Side-chain changes in a nanobody directed at a DUF600 family protein

The surface covered by the binder comprised the N-terminal helix, several β-strands and the adjoining loops of a DUF600 family protein from Gammaproteobacteria. The binder was a nanobody (VHH) with three complementarity-determining regions, CDR1 to CDR3. All structures and binding effects came from computation rather than experiment.

Target sequence: MATLKEFVELVDHLIELTQEKTITWLREEAPSSLMINGSKVKHVYTTEYNNKNLRIYEELYKYYTDEDEYHWQNRTIIDFVDGEDSIFEFPQTSNSWDLLKAIQYRDVDIDGFMNDILKRK

Starting nanobody sequence: EVQLVESGGGLVQPGGSLTLSCAASGSDFIFFEMAWYRQAPGKKRELVAGIASDGNPNYMDSVKGRFTISRDNAKNSVYLQMNSLRAEDTAVYYCAAHGYRSSRRSPSSLYWGQGTLVTVSS

The two are predicted to dock like this:
């Protein structure tokens, strides 16, 4: 069975591939299946790499503190998918959020925006 | 599936310290968010602290700064270091594992240990 360290290394590798533009992520509407238990997901990012379909998204979910009380919490989910169906979910790793940020950086084109603004000053 | 066994409870004076331990069995430990809950007599079982598989902790306000949750993924273990104990901390403390899939994140899908009693009394 793969270790937590190996999943961290895999996510680091995905970050590098994203920054190098070796893989690109498609932003899609979140499938309704991700919100069945009251969770909130706005959109997902998907890519194909090494004959596997990967998905990453931010989930706002209910974290129950007792039978009737809960707090909203955020987490980043990475899973292998077949279409909209989750096949295998990664364990939580701290660098999962860094991957999401790297994807968003490319999706918004932060470098283009900064070059236009800062070079003109 | 996971089985959880707590240890380290006991009698301690106010202001004292205890360390609770939770040993987990099974190969899926890194996929679980782990937590400590407690239940005082006549009260609902309540969250004390949680810890993600990557070690990122969270705490209820009443214990923040006094309790520290940690995990050792190599030993399949979770710990709760309790400092500056007060009478109101007297309870049975339960180790819990939250389901690692979204559909398993309800109170009824938690895996529970047997509990360990902590009594804070002079």
């Amino acid at each position: 069975m793969a270790t937590l360290k190996e999943f961290v290394e895999l996510v680091d590798h995905l970050i590098e591939l994203t920054q190098e533009k070796t893989i690109t992520w498609l932003r899609e509407e979140a499938p309704s299946s991700l919100m069945i238990n009251g969770s909130k997901v706005k959109h997902v990012y998907t890519t194909e790499y090494n004959n596997k379909n990967l998905r990453i998204y931010e989930e706002l979910y209910k974290y129950y503190t007792d039978e009737d009380e809960y707090h909203w919490q955020n987490r980043t989910i990475i899973d292998f998918v077949d279409g909209e169906d989750s096949i295998f979910e990664f364990p939580q790793t701290s660098n999962s959020w860094d991957l999401l940020k790297a994807i968003q950086y490319r999706d918004v084109d932060i470098d283009g925006f900064m070059n236009d603004i800062l070079k003109r000053k | 599936e996971v089985q959880l066994v707590e240890s380290g409870g006991g009698l301690v004076q106010p202001g004292g310290s205890l360390t609770l331990s939770c040993a987990a069995s099974g190969s899926d430990f890194i996929f679980f968010e782990m937590a400590w809950y407690r239940q005082a007599p006549g009260k609902k079982r309540e969250l004390v602290a949680g810890i993600a598989s990557d070690g990122n902790p969270n705490y209820m306000d009443s214990v923040k700064g006094r309790f520290t949750i940690s995990r050792d993924n190599a030993k399949n273990s979770v710990y709760l270091q309790m400092n500056s104990l007060r009478a109101e901390d007297t309870a049975v403390y339960y180790c819990a594992a939250h389901g690692y899939r979204s559909s398993r994140r309800s109170p009824s899908s938690l895996y529970w240990g047997q509990g360990t009693l902590v009594t804070v009394s002079s």

Residues were numbered sequentially along each chain, not by an antibody scheme. Each variant was made from the incumbent, meaning the best design up to that point, and was compared with it.

The first variant combined Ser53Tyr and Asp54Thr in CDR2. The starting design had no reliable placement on the target, so neither original residue had identifiable partners. The pair was predicted to weaken binding. Adding an aromatic ring and removing a negative charge left the placement uncertain, and the two effects could not be separated.

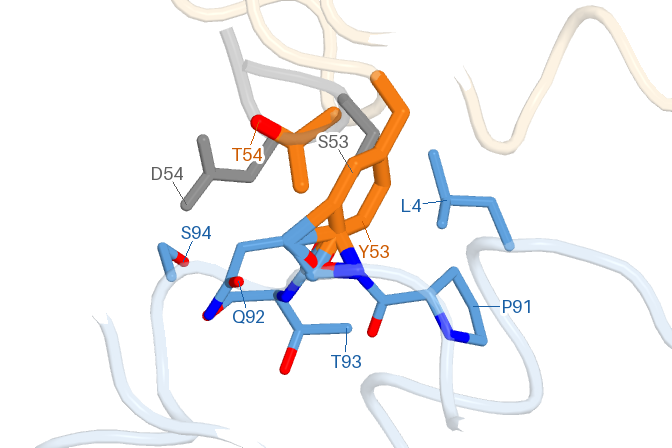
Ser53Tyr and Asp54Thr, with old side chains in gray, new ones in orange, and target Leu4, Pro91, Gln92, Thr93 and Ser94 in blue. Dashes in these pictures mark polar contacts in a single prediction; the description keeps to bonds found in a majority of the models.

Gly50Leu gave a bulky hydrophobic side chain to a CDR2 glycine whose contacts were unknown. This variant was a poorer predicted binder than the starting design. Its position on the target was too uncertain to suggest a reason.

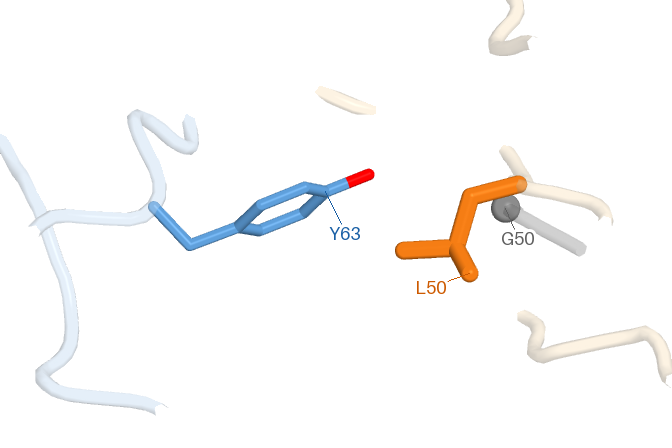
Gly50Leu in the binder, shown with target Tyr63.

Ser27Glu replaced a small polar CDR1 residue, also without assigned partners, with a longer acidic one. The change was predicted to weaken binding. No dependable complex emerged, and the loss went unexplained.

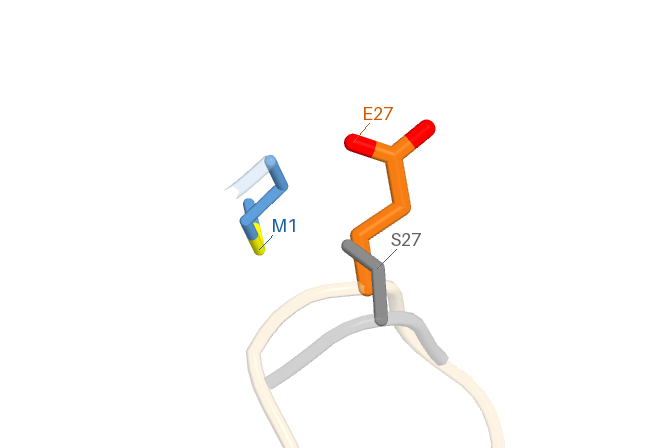
Ser27Glu in the binder, shown with target Met1.

Gly50Val put a compact, β-branched side chain in place of the CDR2 glycine. Like leucine, valine made a poorer predicted binder. Glycine may have suited a cramped site or a particular backbone shape, but there were no trustworthy contacts to support either idea.

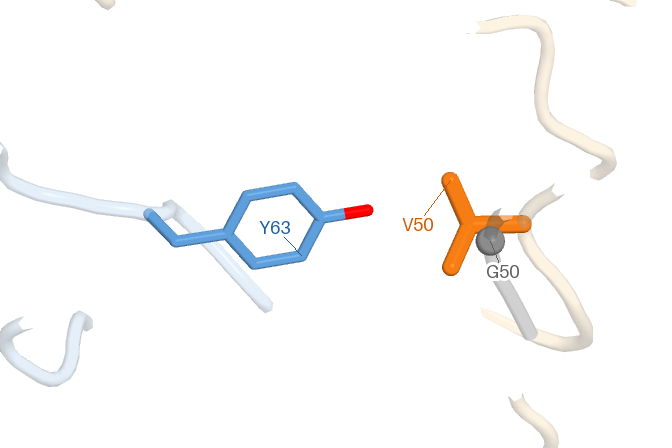
Gly50Val in the binder, shown with target Tyr63.

Ser53Phe in CDR2 was paired with Arg105Asp, a charge reversal in CDR3; what the original residues touched was unresolved. Together the changes were predicted to weaken binding. The binding mode remained undefined, and neither change could be blamed individually.

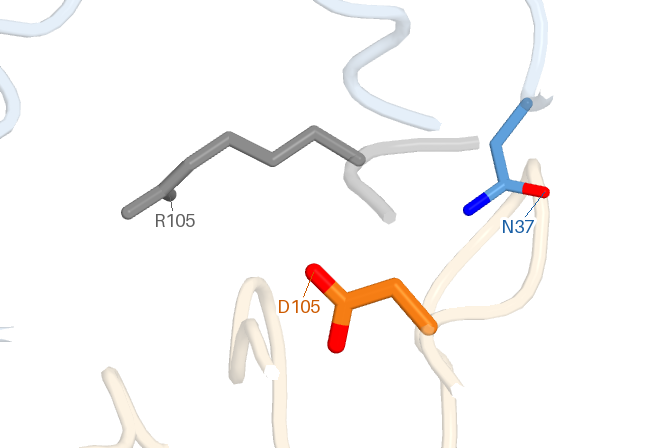
Arg105Asp with target Asn37, the old binder superimposed on the variant's pose.

Ser53Arg exchanged the same CDR2 serine for a long, positively charged residue. The result was a poorer predicted binder, again without a credible interface from which to infer a cause.

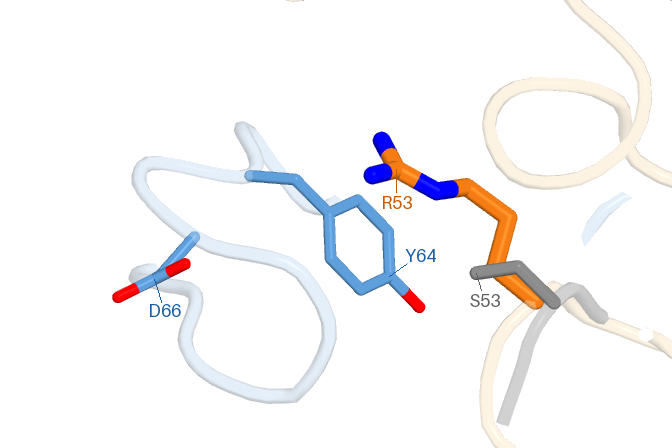
Ser53Arg with target Tyr64 and Asp66, the old binder superimposed on the variant's pose.

Ser53His substituted an imidazole ring for that serine's hydroxyl. It was predicted to weaken binding, and the placement stayed uncertain. Every replacement at this position had been larger than serine, which hinted at a size preference, although only arginine and histidine had been examined alone.

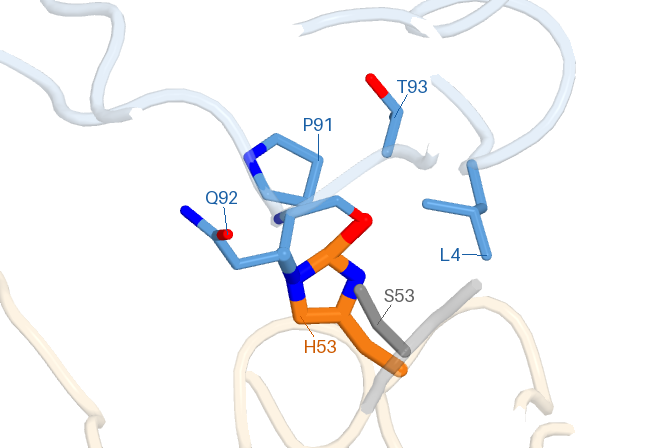
Ser53His in the binder, shown with target Leu4, Pro91, Gln92 and Thr93.

Ile30Glu turned a hydrophobic CDR1 residue, whose partners were still undetermined, into an acidic one. The variant was a poorer predicted binder and offered no interpretable contacts. The starting design remained the incumbent.

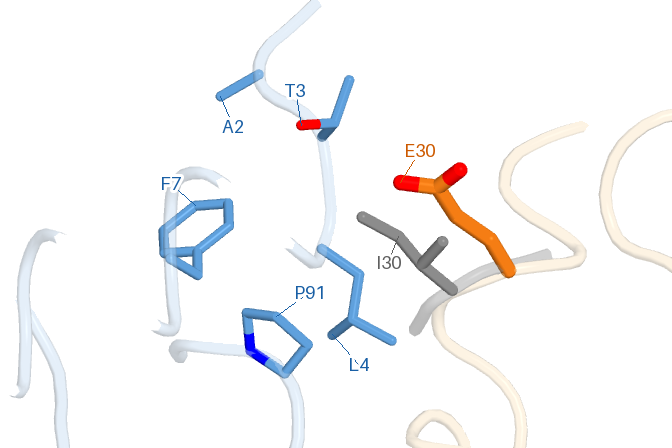
Ile30Glu in the binder, shown with target Ala2, Thr3, Leu4, Phe7 and Pro91.

Pro107Leu replaced a CDR3 proline that had no established contacts. This change was predicted to strengthen binding greatly, and the variant became the incumbent. The nanobody now adopted a well-defined position, with its Leu107 resting against target Tyr64, Asp66 and Glu67. Leucine probably supplied a nonpolar surface that could reach the tyrosine and the carbon portions of the acidic residues. Release of proline's backbone constraint may also have helped the loop settle.

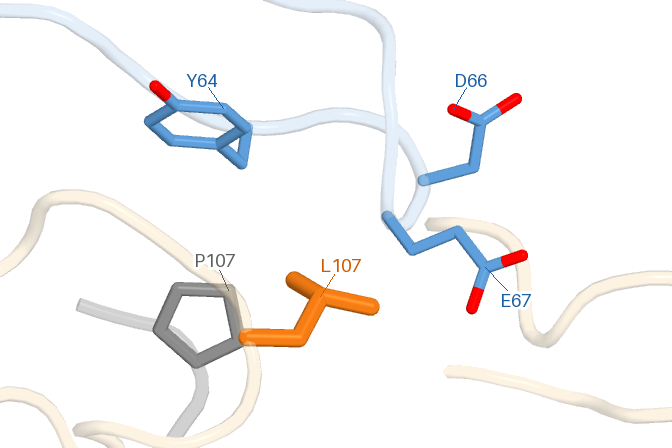
Pro107Leu in the binder, shown with target Tyr64, Asp66 and Glu67.

Ile30Val shortened a CDR1 side chain that, in the new incumbent, lay against target Leu4 and Pro91. The change was predicted to weaken binding. Valine kept the contact with target Leu4 but lost Pro91, suggesting that isoleucine's extra carbon was needed to span the gap between the target's helix and its neighboring loop.

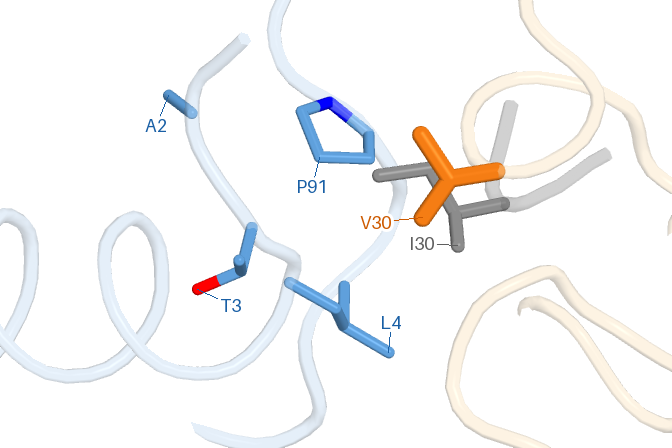
Ile30Val in the binder, shown with target Ala2, Thr3, Leu4 and Pro91.

Tyr100Gln altered a CDR3 residue that only grazed target Arg75 and Glu89. The variant was a better predicted binder and was carried forward. Binder Gln100 packed against target Glu89 and formed hydrogen bonds to the backbone of Glu89 and Phe90. Elsewhere, binder Asp54 gained contact with target Ser94. The slender, flexible amide apparently reached main-chain groups that the rigid aromatic ring had left unused.

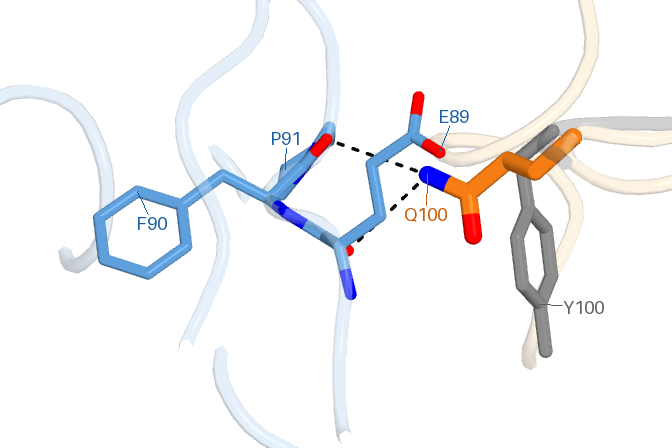
Tyr100Gln in the binder, shown with target Glu89, Phe90 and Pro91.

Leu107Asn placed a polar amide of similar size where the CDR3 leucine then contacted target Asp66 and Glu67. The variant was a far poorer predicted binder, and it could no longer be placed reliably. Because asparagine also lacks proline's ring, backbone freedom alone seemed unlikely to explain the earlier gain. Leucine's hydrophobic side chain probably mattered in itself.

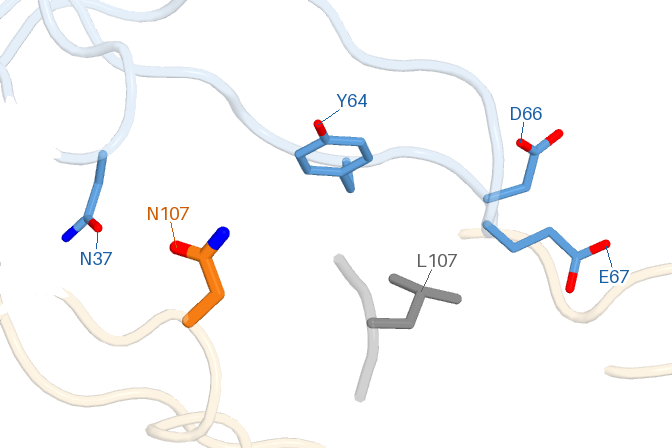
Leu107Asn with target Asn37, Tyr64, Asp66 and Glu67, the variant superimposed on the earlier design's pose.

Asn58Ile changed a CDR2 residue that made only marginal contact with target Tyr63 and Gln73. It was predicted to strengthen binding, and it joined Leu107 and Gln100 in the incumbent. The isoleucine packed against target Tyr63, whose aromatic ring was plausibly better matched by a branched hydrocarbon than by a polar amide.

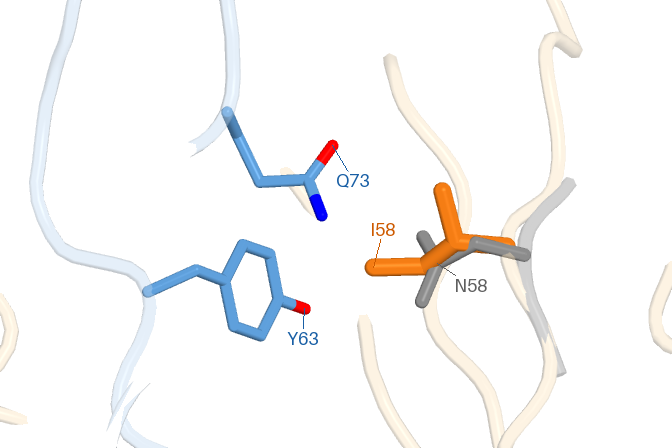
Asn58Ile in the binder, shown with target Tyr63 and Gln73.

Phe31Arg introduced a positive charge in CDR1, where the phenylalanine sat among target Phe7, Phe88, Phe90 and Pro91. The change was predicted to weaken binding severely. Arginine touched target Glu89 and Pro91 and formed a hydrogen bond to the Glu89 backbone, but the contacts with the target's phenylalanines were gone. Binder Gln100 also lost its own hydrogen bond to target Glu89, and binder Lys44 lost contact with target Glu67. The new polar interaction seemed poor compensation for withdrawing a ring from an aromatic cluster.

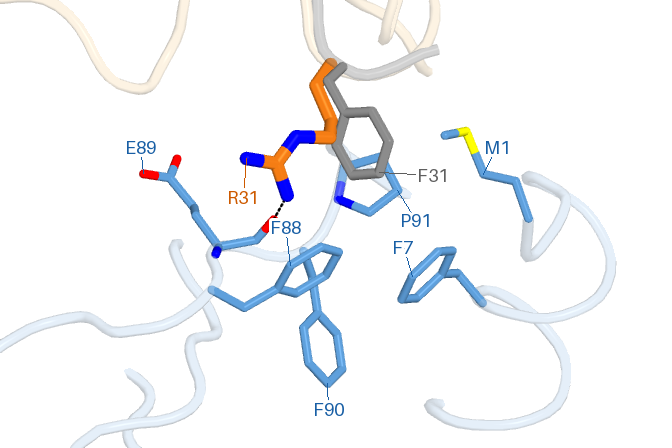
Phe31Arg in the binder, shown with target Met1, Phe7, Phe88, Glu89, Phe90 and Pro91.

Asp28Thr in CDR1 and His98Ile in CDR3 were made together. The aspartate had merely brushed target Met1, whereas the histidine had both packed against and hydrogen-bonded to target Tyr63. A better predicted binder resulted, and both changes were retained. Binder Thr28 remained peripheral, while Ile98 kept the packing against target Tyr63 without the hydrogen bond. Nonpolar coverage of the ring may have been worth more than that bond, but removing a negative charge near an acidic target could also have helped. Neither change was examined alone.

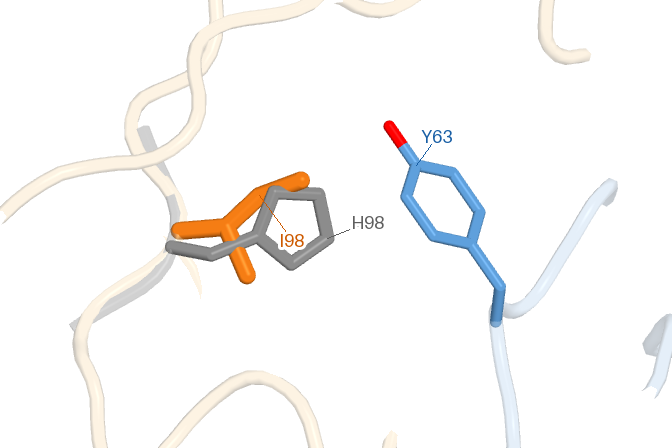
His98Ile in the binder, shown with target Tyr63.

Ile30Tyr in CDR1 was combined with Gly50Ser in CDR2. The isoleucine then contacted target Leu4, Phe7 and Pro91, and the glycine lay just within reach of target Tyr63. This variant was a much poorer predicted binder. Its Tyr30 kept the isoleucine's partners, added target Thr3 and hydrogen-bonded to the backbone of target Ala2. Binder Ser50 and Glu33 both gained hydrogen bonds to target Tyr63. However, the salt bridge from binder Glu33 to target Arg75 disappeared, as did the packing of binder Ile58 against target Tyr63. The new interactions may have displaced more valuable ones, although responsibility could not be assigned to either change.

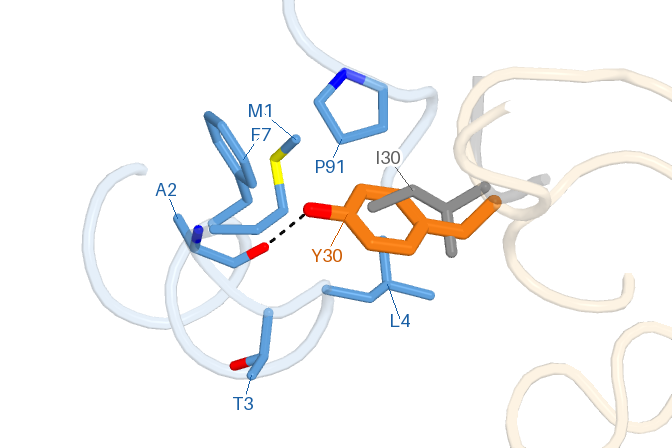
Ile30Tyr in the binder, shown with target Met1, Ala2, Thr3, Leu4, Phe7 and Pro91.

Glu33Ile replaced a CDR1 glutamate that formed a hydrogen bond with target Tyr61 and a salt bridge with target Arg75. The change was predicted to weaken binding sharply, and the nanobody lost its well-defined position. Isoleucine could make neither interaction, which suggested that the carboxylate had helped to anchor the complex.

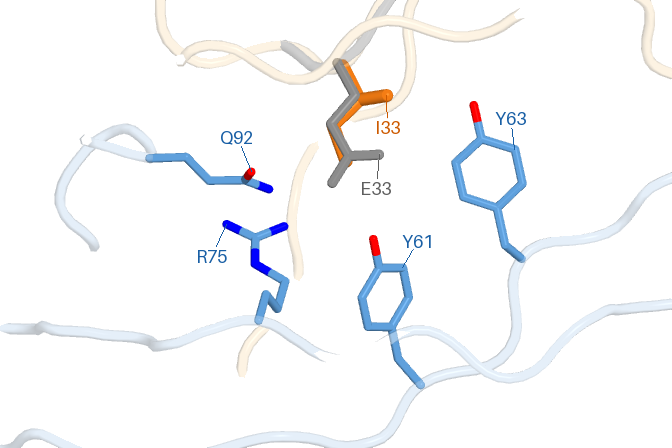
Glu33Ile with target Tyr61, Tyr63, Arg75 and Gln92, the variant superimposed on the earlier design's pose.

The best design overall carried Asp28Thr, Asn58Ile, His98Ile, Tyr100Gln and Pro107Leu. It was a far better predicted binder than the starting nanobody, and its interface was modelled with confidence.

Final nanobody sequence: EVQLVESGGGLVQPGGSLTLSCAASGSTFIFFEMAWYRQAPGKKRELVAGIASDGNPIYMDSVKGRFTISRDNAKNSVYLQMNSLRAEDTAVYYCAAIGQRSSRRSLSSLYWGQGTLVTVSS

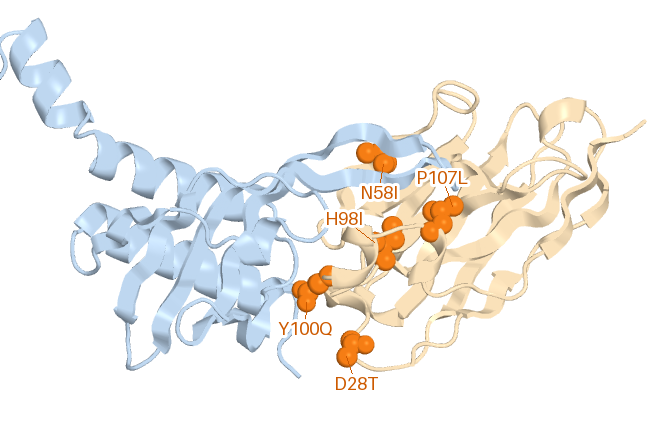
The whole final complex, with the target in pale blue, the binder in pale orange and the side chains that differ from the start as orange spheres.

Taken together, the predictions favored hydrophobic side chains on three parts of this target. Leucine at binder position 107 covered target Tyr64, Asp66 and Glu67 and gave the only large gain. Binder Ile30 and Phe31 fitted the nonpolar patch formed by target Leu4, Phe7, Phe88, Phe90 and Pro91. Isoleucines at binder positions 58 and 98 lay against target Tyr63, with the clearer evidence for position 58, which had been changed alone.

Polar residues were favored where they had specific partners: glutamate at binder position 33 for target Tyr61 and Arg75, and glutamine at position 100 for the backbone of target Glu89 and Phe90. In the final model, binder Ser53 and Asp54 also met the target loop from Gln92 to Ser94, and binder Arg105 touched target Asn37 and Tyr64. The nanobody's framework contributed through Tyr37, Leu47 and Met60 along the target strand from Tyr63 to Thr65, and through a salt bridge from Lys44 to target Asp68, although these framework positions were never varied.

The predictions disfavored charge at binder positions 30 and 31, shortening of Ile30, proline or asparagine at position 107, and a hydrophobic replacement for Glu33. Larger residues at binder positions 50 and 53 and glutamate at position 27 also fared poorly, though that evidence came from uncertain placements or paired changes. Extra hydrogen bonds were not favored when they came at the cost of the aromatic packing or the salt bridge to target Arg75.